The target is 4-carboxymuconolactone decarboxylase from Actinomycetes.

Target sequence: MSELELGMRVRREVLGDDHVDRAIARTTPLTAPFQEFITGYAWGSVWGRDGLDRRTRSCITLAVLTALRAEEELAMHVRAARRNGLSPDEIGEVLLHTAVYAGVPAANSALAVAQRVLDSLDSLDEGDG

Starting minibinder sequence: DPNYADARLYLDDLQRQLDKGRVPSDFGPADYRRVQRAIDAARRLLAAGDSEGASAAAPEIVRLMFPDFGPSPEPDI

Computed backbone of the complex, before any changes:
């Protein structure tokens, strides 16, 4: 399996099918080289490695995005972390731990983002039955 | 050629989705044939060296498979 083929499968597993379909649908000549780059580089070459499991990779990702104040990416990765098997309590522990090293205000904002996403997912899970 | 690699990546992925039946519940045999013809046509463009045409076809194939999907501003990474 090529790096790009692996990356495409990993991307669907981590972020979800709907996410990838929308990414394909919005690809243009301007953005196509970037899509190829991230599919191979991020999803194939890093997320696809055996050295850390996906749960651990999600924890690292949540912490870095919190520190960077990247709230749109954080919201997406809270959803992805749930798919990767992190419980809401575990997500909370990651953000709490991040406060020690990245600062209380960044963690406070991240907790607000995470709460909003988790509330939205709970509504969908109850509706999905 | 980034258009070539991108087009092949997307067309192979969309073929896999079609093959495992990830389509709307009201898809009938004619709908499957329409999507398969679109994938095949895009693969012919790619084989003929029209990488840009093949790359442009993948978003259109997604719209055939999922007509209620619009673009979303959600991050990619």
């Amino acid at each position: 399996m090529s790096e790009l083929e692996l990356g495409m499968r990993v991307r669907r597993e981590v972020l979800g099918d709907d996410h990838v379909d929308r990414a394909i649908a919005r690809t243009t000549p301007l953005t196509a080289p970037f899509q190829e780059f991230i599919t191979g580089y991020a999803w194939g070459s890093v997320w696809g490695r055996d050295g850390l499991d996906r749960r651990t990779r999600s924890c690292i990702t949540l912490a870095v995005l919190t520190a960077l104040r990247a709230e749109e990416e954080l919201a997406m990765h809270v959803r992805a972390a749930r798919r990767n098997g992190l419980s809401p309590d575990e997500i909370g522990e990651v953000l709490l731990h991040t406060a020690v090293y990245a600062g209380v205000p960044a963690a406070n904002s991240a907790l607000a983002v995470a709460q909003r996403v988790l509330d939205s997912l709970d509504s969908l899970d109850e509706g999905d039955g | 050629d980034p258009n070539y690699a991108d087009a092949r990546l997307y067309l192979d992925d969309l073929q896999r989705q079609l093959d495992k039946g990830r389509v709307p519940s009201d898809f009938g045999p004619a709908d499957y044939r329409r999507v398969q013809r679109a994938i095949d046509a895009a693969r012919r463009l790619l084989a003929a060296g029209d990488s840009e045409g093949a790359s442009a076809a993948a978003p259109e194939i997604v719209r055939l498979m999922f007509p209620d999907f619009g673009p979303s501003p959600e991050p990619d990474i």

Every structure here is computed rather than measured, so read each effect on binding as a prediction.

## Design 1

Do R16L and S72M leave the binder binding better or worse than the starting sequence, our first template? Neither; predicted binding is about equal, so the template stays.

In helix 1, binder R16 forms a salt bridge with target E5 but lies near the positive target R9. Leucine gives up both attraction and repulsion, which may cancel. In the binder's tail, M72 rests against target R22 as serine does.

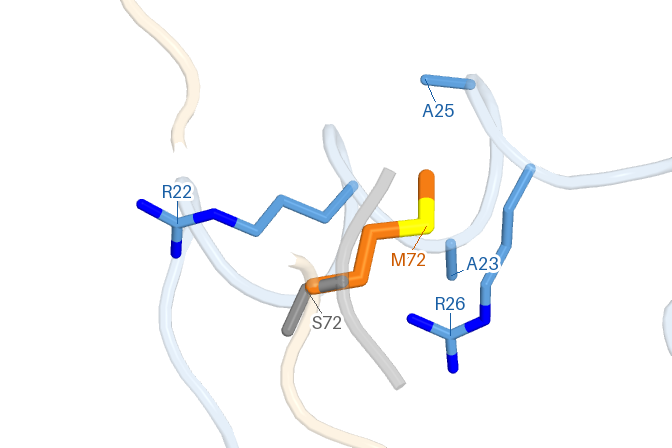
S72M is shown with target R22, A23, A25 and R26, with the old side chain gray, the new one orange and target residues blue. Here and below, any dashes link polar atoms that lie close in one sampled model; some don't hold up in repeat predictions, and the text doesn't count them.

## Design 2

Would you expect R22P to improve, impair or maintain binding? It likely impairs it, by the prediction, and is dropped.

Binder R22 reaches from a loop to form salt bridges with target D17 and D21. The variant cannot be placed reliably on the target, but proline has no charge to offer this acidic patch and also restricts the backbone.

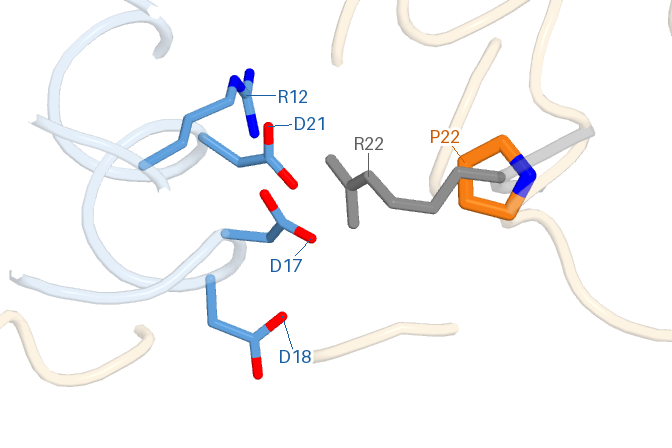
R22P is laid onto the template's pose beside target R12, D17, D18 and D21.

## Design 3

Is binding worse or better with P2F and L9Q? It is predicted to be worse, so neither is kept.

In the template's helix 1, P2 only grazes target P33 and E36, while L9 nestles against target L4, M8 and T39. A polar glutamine may suit that largely nonpolar patch poorly, but the variant's pose is uncertain and either mutation could be responsible.

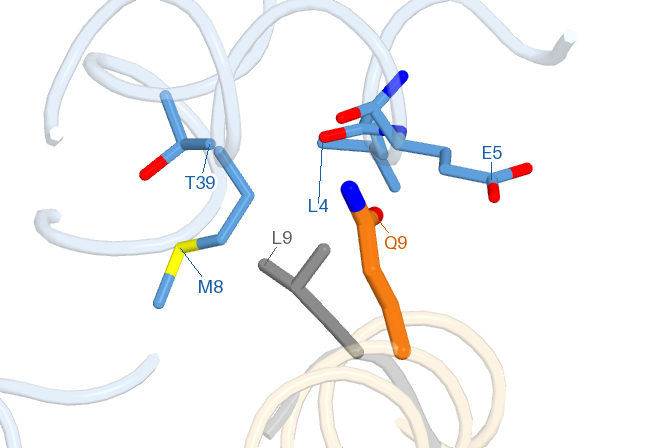
L9Q is laid onto the template's pose beside target L4, E5, M8 and T39.

## Design 4

Put plainly, does E74A help or harm binding? Neither, really, in the model, and the template stands.

In the tail, binder E74 hydrogen-bonds to target H19, touches target M76 and pairs with target R79. Alanine merely brushes H19, and binder D76 also loses its salt bridge to target R11. The contacts do not explain why these losses cost so little.

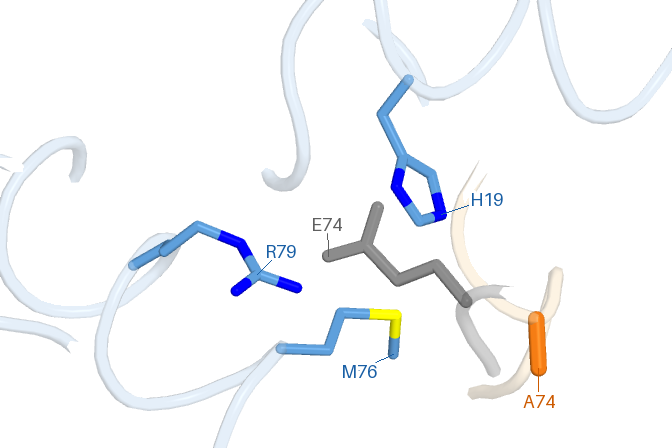
E74A is shown with target H19, M76 and R79.

## Design 5

How does D6V change affinity for the target? It is predicted to raise it greatly, and this design becomes the template.

In helix 1, binder D6 lies against target A32. Valine keeps that contact and adds target E36, plausibly because a nonpolar side chain suits alanine and is not repelled by glutamate. Elsewhere, binder L14 meets target I24, and binder R63 loses its hydrogen bond to the backbone of target A25.

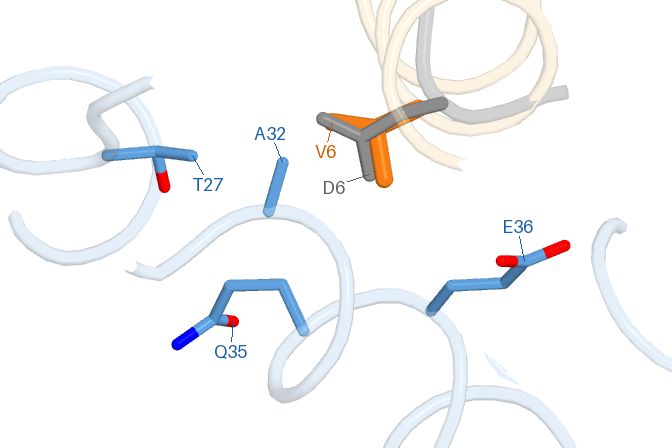
D6V is shown with target T27, A32, Q35 and E36.

## Design 6

Do R63Y and S72D leave binding better or worse than the template's? Neither; computed binding looks about equal, and both are set aside.

In helix 3, binder Y63 leans on target A25, which arginine only skims. Binder D72 touches target R22 as serine does, forming no salt bridge despite the opposite charges.

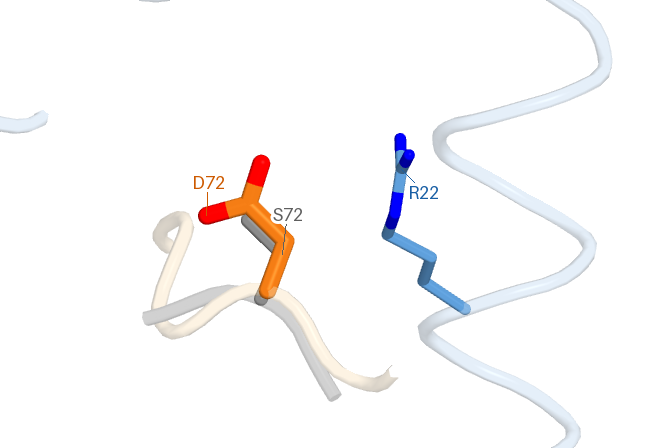
S72D is shown with target R22.

## Design 7

Would you expect F69I and G70D to improve, impair or maintain binding? The model has them improving it greatly, and both enter the template.

Locally, little changes: binder I69 sits against target D21 and R22 like phenylalanine, and position 70 still hardly reaches target R22. Elsewhere, salt bridges appear between binder R22 and target D18 and between binder E74 and target R22, while E74 leaves target R79 and binder V62 leaves target A25. The tail may settle more favorably, but neither mutation can be credited alone.

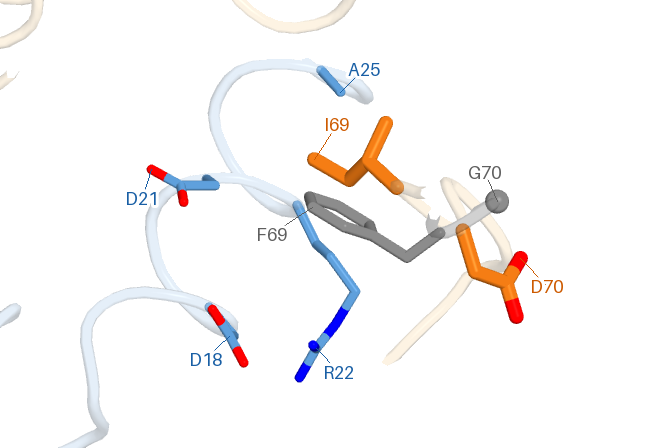
F69I and G70D are shown with target D18, D21, R22 and A25.

## Design 8

Is binding worse or better with L14Y? It is predicted to be far worse, so leucine stays.

Binder L14, in helix 1, lightly touches target I24. Tyrosine presses closer, but binder V62 loses contact with target D21 while binder I69 gains target A25. The larger ring may wedge the surfaces out of register.

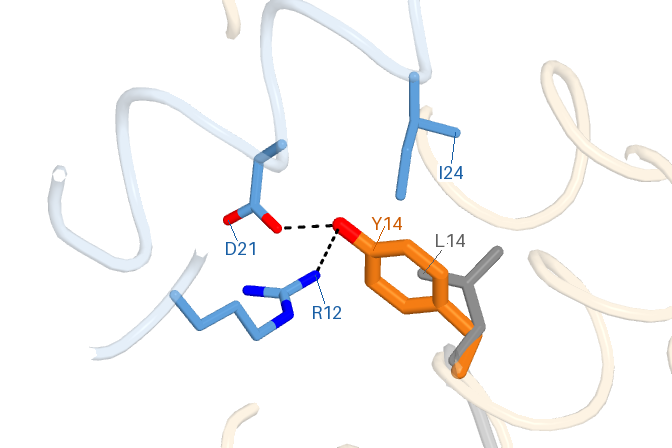
L14Y is shown with target R12, D21 and I24.

## Design 9

Does D76I help or harm binding? It harms modeled binding and is discarded.

Near the tail's tip, binder D76 forms salt bridges with target R11 and R26 and a hydrogen bond with target Q35. Isoleucine keeps a backbone hydrogen bond to R11 but trades the rest for contact with target F34 and I38. Nonpolar contact apparently cannot repay the lost charge pairing.

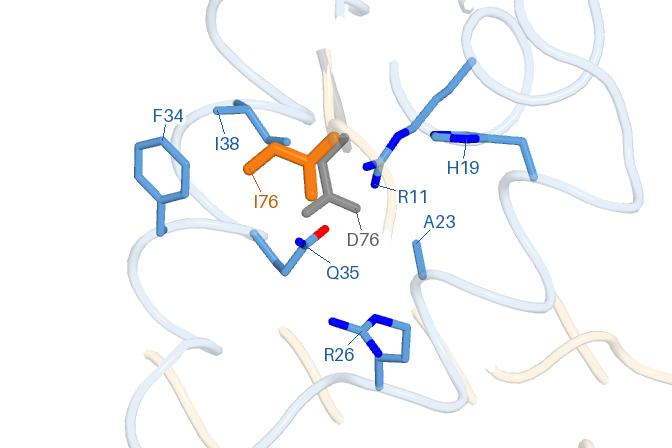
D76I is shown with target R11, R26, F34, Q35 and I38.

## Design 10

How does S55L change affinity? It probably raises it, according to the model, and joins the template.

Binder S55, in helix 3, has no lasting contact with the target. Leucine reaches T28 and P29 in a target loop, likely burying nonpolar surface that serine leaves open. Binder P2 also settles against target A32.

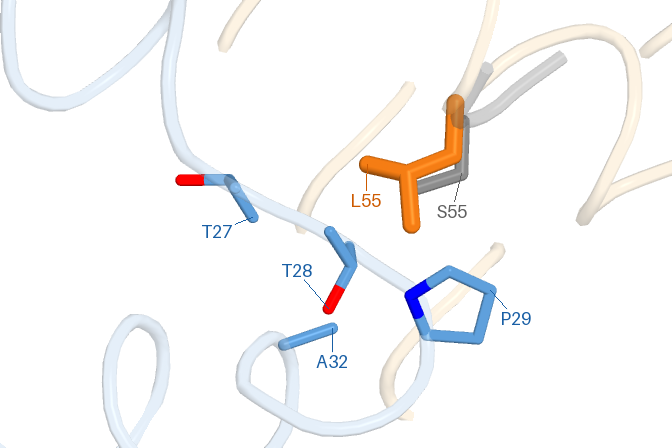
S55L is shown with target T27, T28, P29 and A32.

## Design 11

Does Q17A leave binding better or worse? Neither; the prediction is about level, and the template keeps glutamine.

Binder Q17, in helix 1, lies against target R12. Alanine loses that contact, which suggests it contributes little.

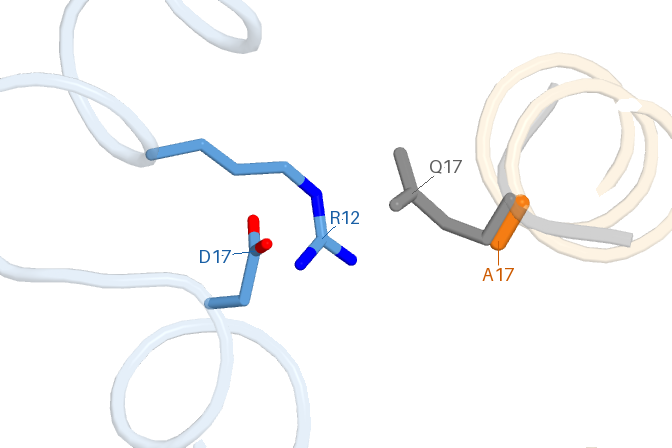
Q17A is shown with target R12 and D17.

## Design 12

Would you expect L9V to improve, impair or maintain binding? It likely maintains it, in the model, and the template is unchanged.

Valine still reaches target L4 and M8 from helix 1, so a smaller hydrophobic side chain seems sufficient here.

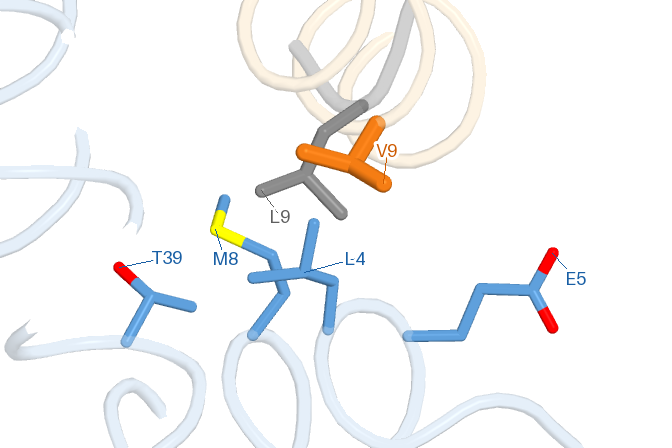
L9V is shown with target L4, E5, M8 and T39.

## Design 13

Is binding worse or better with Y10Q? Neither; predicted binding is about unchanged, and tyrosine stays.

Binder Y10, in helix 1, spans target M8, I24 and T27 and hydrogen-bonds to T27. Glutamine retains the I24 contact and the hydrogen bond, perhaps the parts that matter.

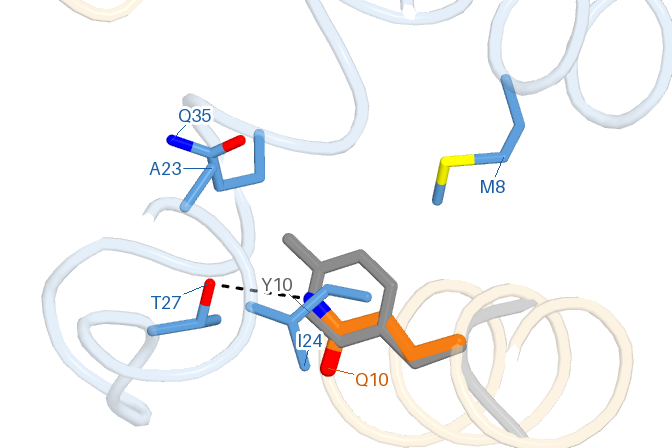
Y10Q is shown with target M8, A23, I24, T27 and Q35.

## Design 14

In plain terms, does P59W help or harm binding? It harms computed binding and is not kept.

Binder P59, in helix 3, rests on target A25. Tryptophan keeps the contact and adds a hydrogen bond to that residue's backbone, but binder P2 parts from target A32. Its bulk may shift the binder, although the contacts give no clear cause.

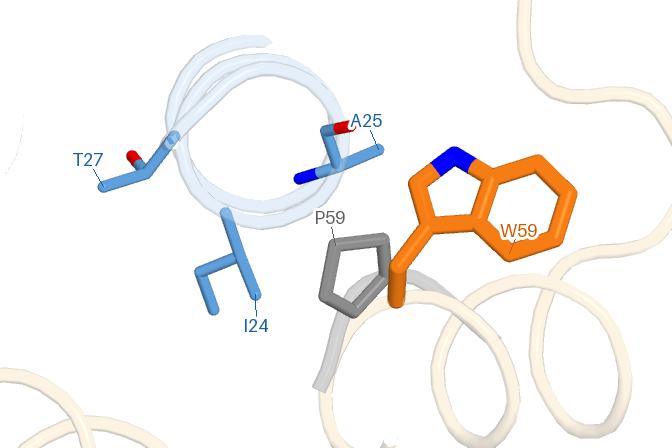
P59W is shown with target I24, A25 and T27.

## Design 15

How do Q17N and I77L change affinity? They probably leave it unchanged, by the prediction, so the template holds.

Binder N17 scarcely reaches target R12, a contact that already seems dispensable. At the tail's end, binder I77 fits against target I38, A42 and W43, and the similarly hydrophobic leucine retains I38 and W43.

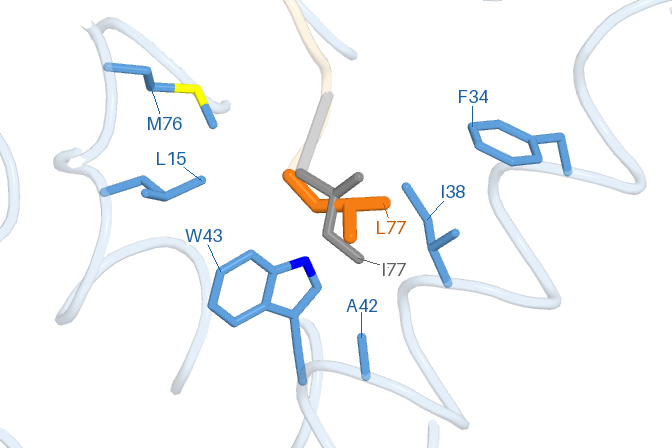
I77L is shown with target L15, F34, I38, A42, W43 and M76.

## Design 16

Do R16Y and P59W leave binding better or worse than the template's? Worse, the model predicts, and both are dropped.

Binder Y16 loses arginine's contact with target R9. W59 again hydrogen-bonds to the backbone of target A25, and binder P2 again leaves target A32. Since P59W alone is unfavorable, it is the likelier cause.

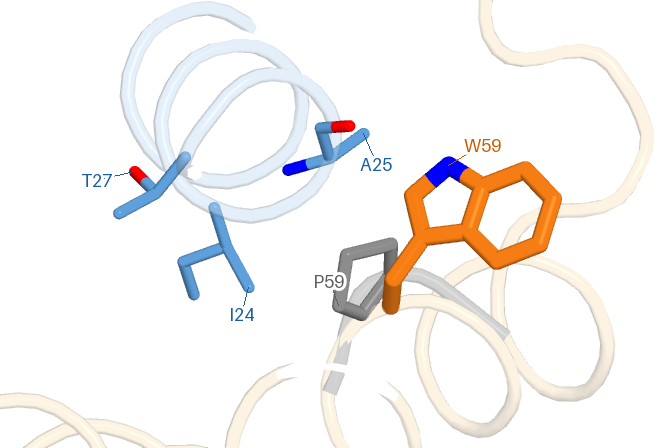
P59W is shown with target I24, A25 and T27.

## Design 17

Would you expect D13F to improve, impair or maintain binding? It is predicted to impair it severely, so aspartate stays.

Binder D13, in helix 1, touches target M8 and forms a salt bridge with target R12. Phenylalanine spreads over target M8, R12, V20 and I24 but cannot pair with the arginine. Leaving that charge uncompensated beside a bulky ring probably outweighs the wider contact.

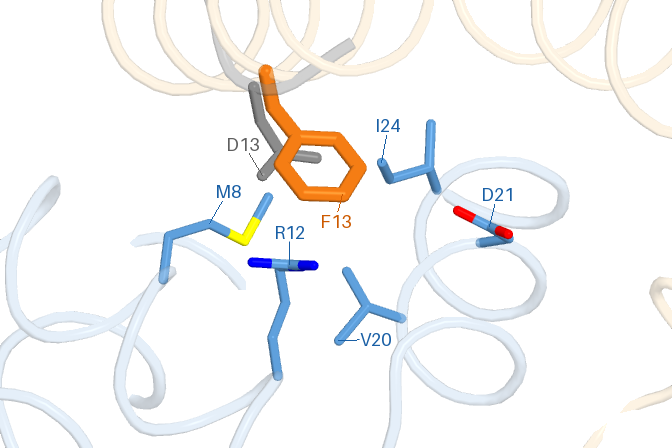
D13F is shown with target M8, R12, V20, D21 and I24.

## Design 18

Is binding worse or better with I69Y? Modeled binding is worse, and isoleucine remains.

Binder I69 lies against target D21 and R22, whereas tyrosine meets target R22 and A25. Further along the tail, binder E74 gains a hydrogen bond to target H19 but loses its salt bridge with target R26. The ring may steer the tail into a poorer arrangement.

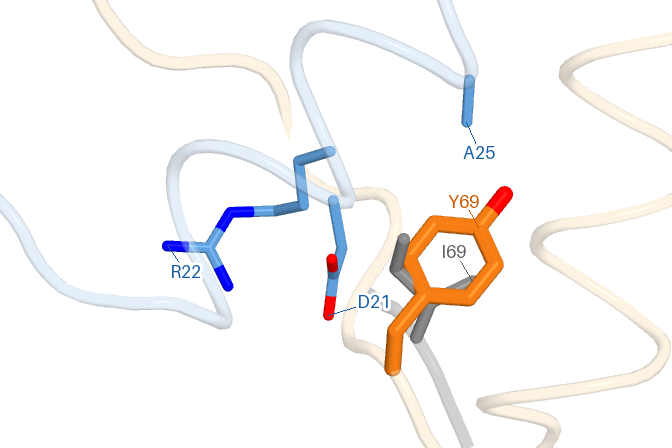
I69Y is shown with target D21, R22 and A25.

## Design 19

Does A5N help or harm binding? Neither, really, as predicted here, and it is not adopted.

Binder A5, in helix 1, just brushes target E36. Asparagine hydrogen-bonds to it, but may only be replacing bonds that both side chains would otherwise make with water.

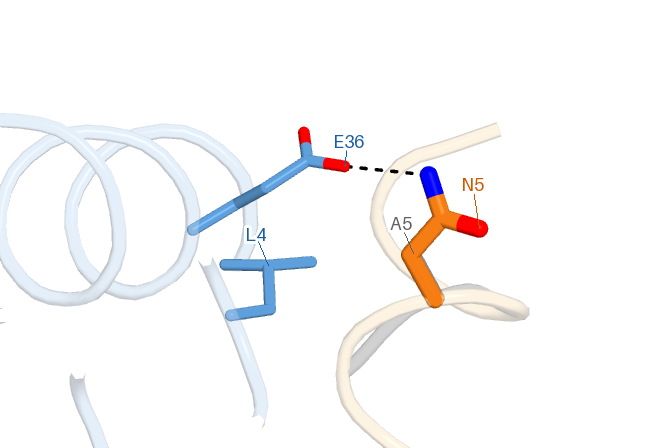
A5N is shown with target L4 and E36.

## What the predictions favor

The best design carries D6V, S55L, F69I and G70D and is predicted to bind far better than the start.

Final sequence: DPNYAVARLYLDDLQRQLDKGRVPSDFGPADYRRVQRAIDAARRLLAAGDSEGALAAAPEIVRLMFPDIDPSPEPDI

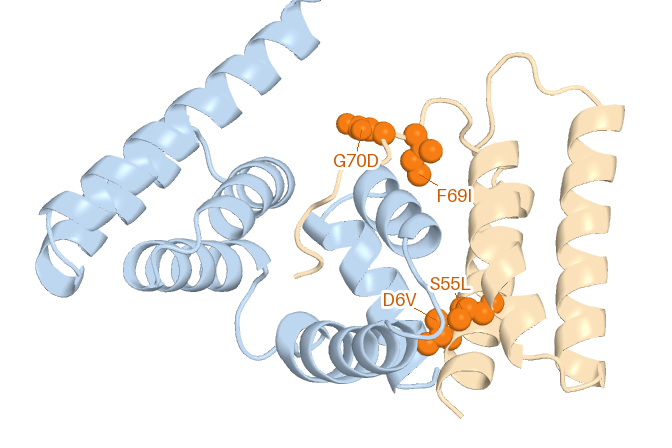
The whole final complex is shown with the target pale blue, the binder pale orange and the side chains changed by D6V, S55L, F69I and G70D as orange spheres.

The predictions favor a binder that matches the target's charges: aspartate at 13 for target R12, arginine at 22 for target D17, D18 and D21, and aspartate at 76 for target R11 and R26.

Around these, they favor modest aliphatic side chains: valine at 6 against target A32 and E36, leucine at 55 against target T28 and P29, and isoleucine at 69, accompanied by D70, against target D21 and R22. Binder positions 9 and 77 cover hydrophobic patches and accept similar nonpolar residues, while position 10 can hydrogen-bond to target T27 as tyrosine or glutamine. Binder positions 5, 16, 17, 63, 72 and 74 appear more forgiving.

The predictions disfavor replacing the charged anchors with nonpolar residues and placing large aromatic rings at binder positions 13, 14, 59 or 69, even where those rings make new contacts.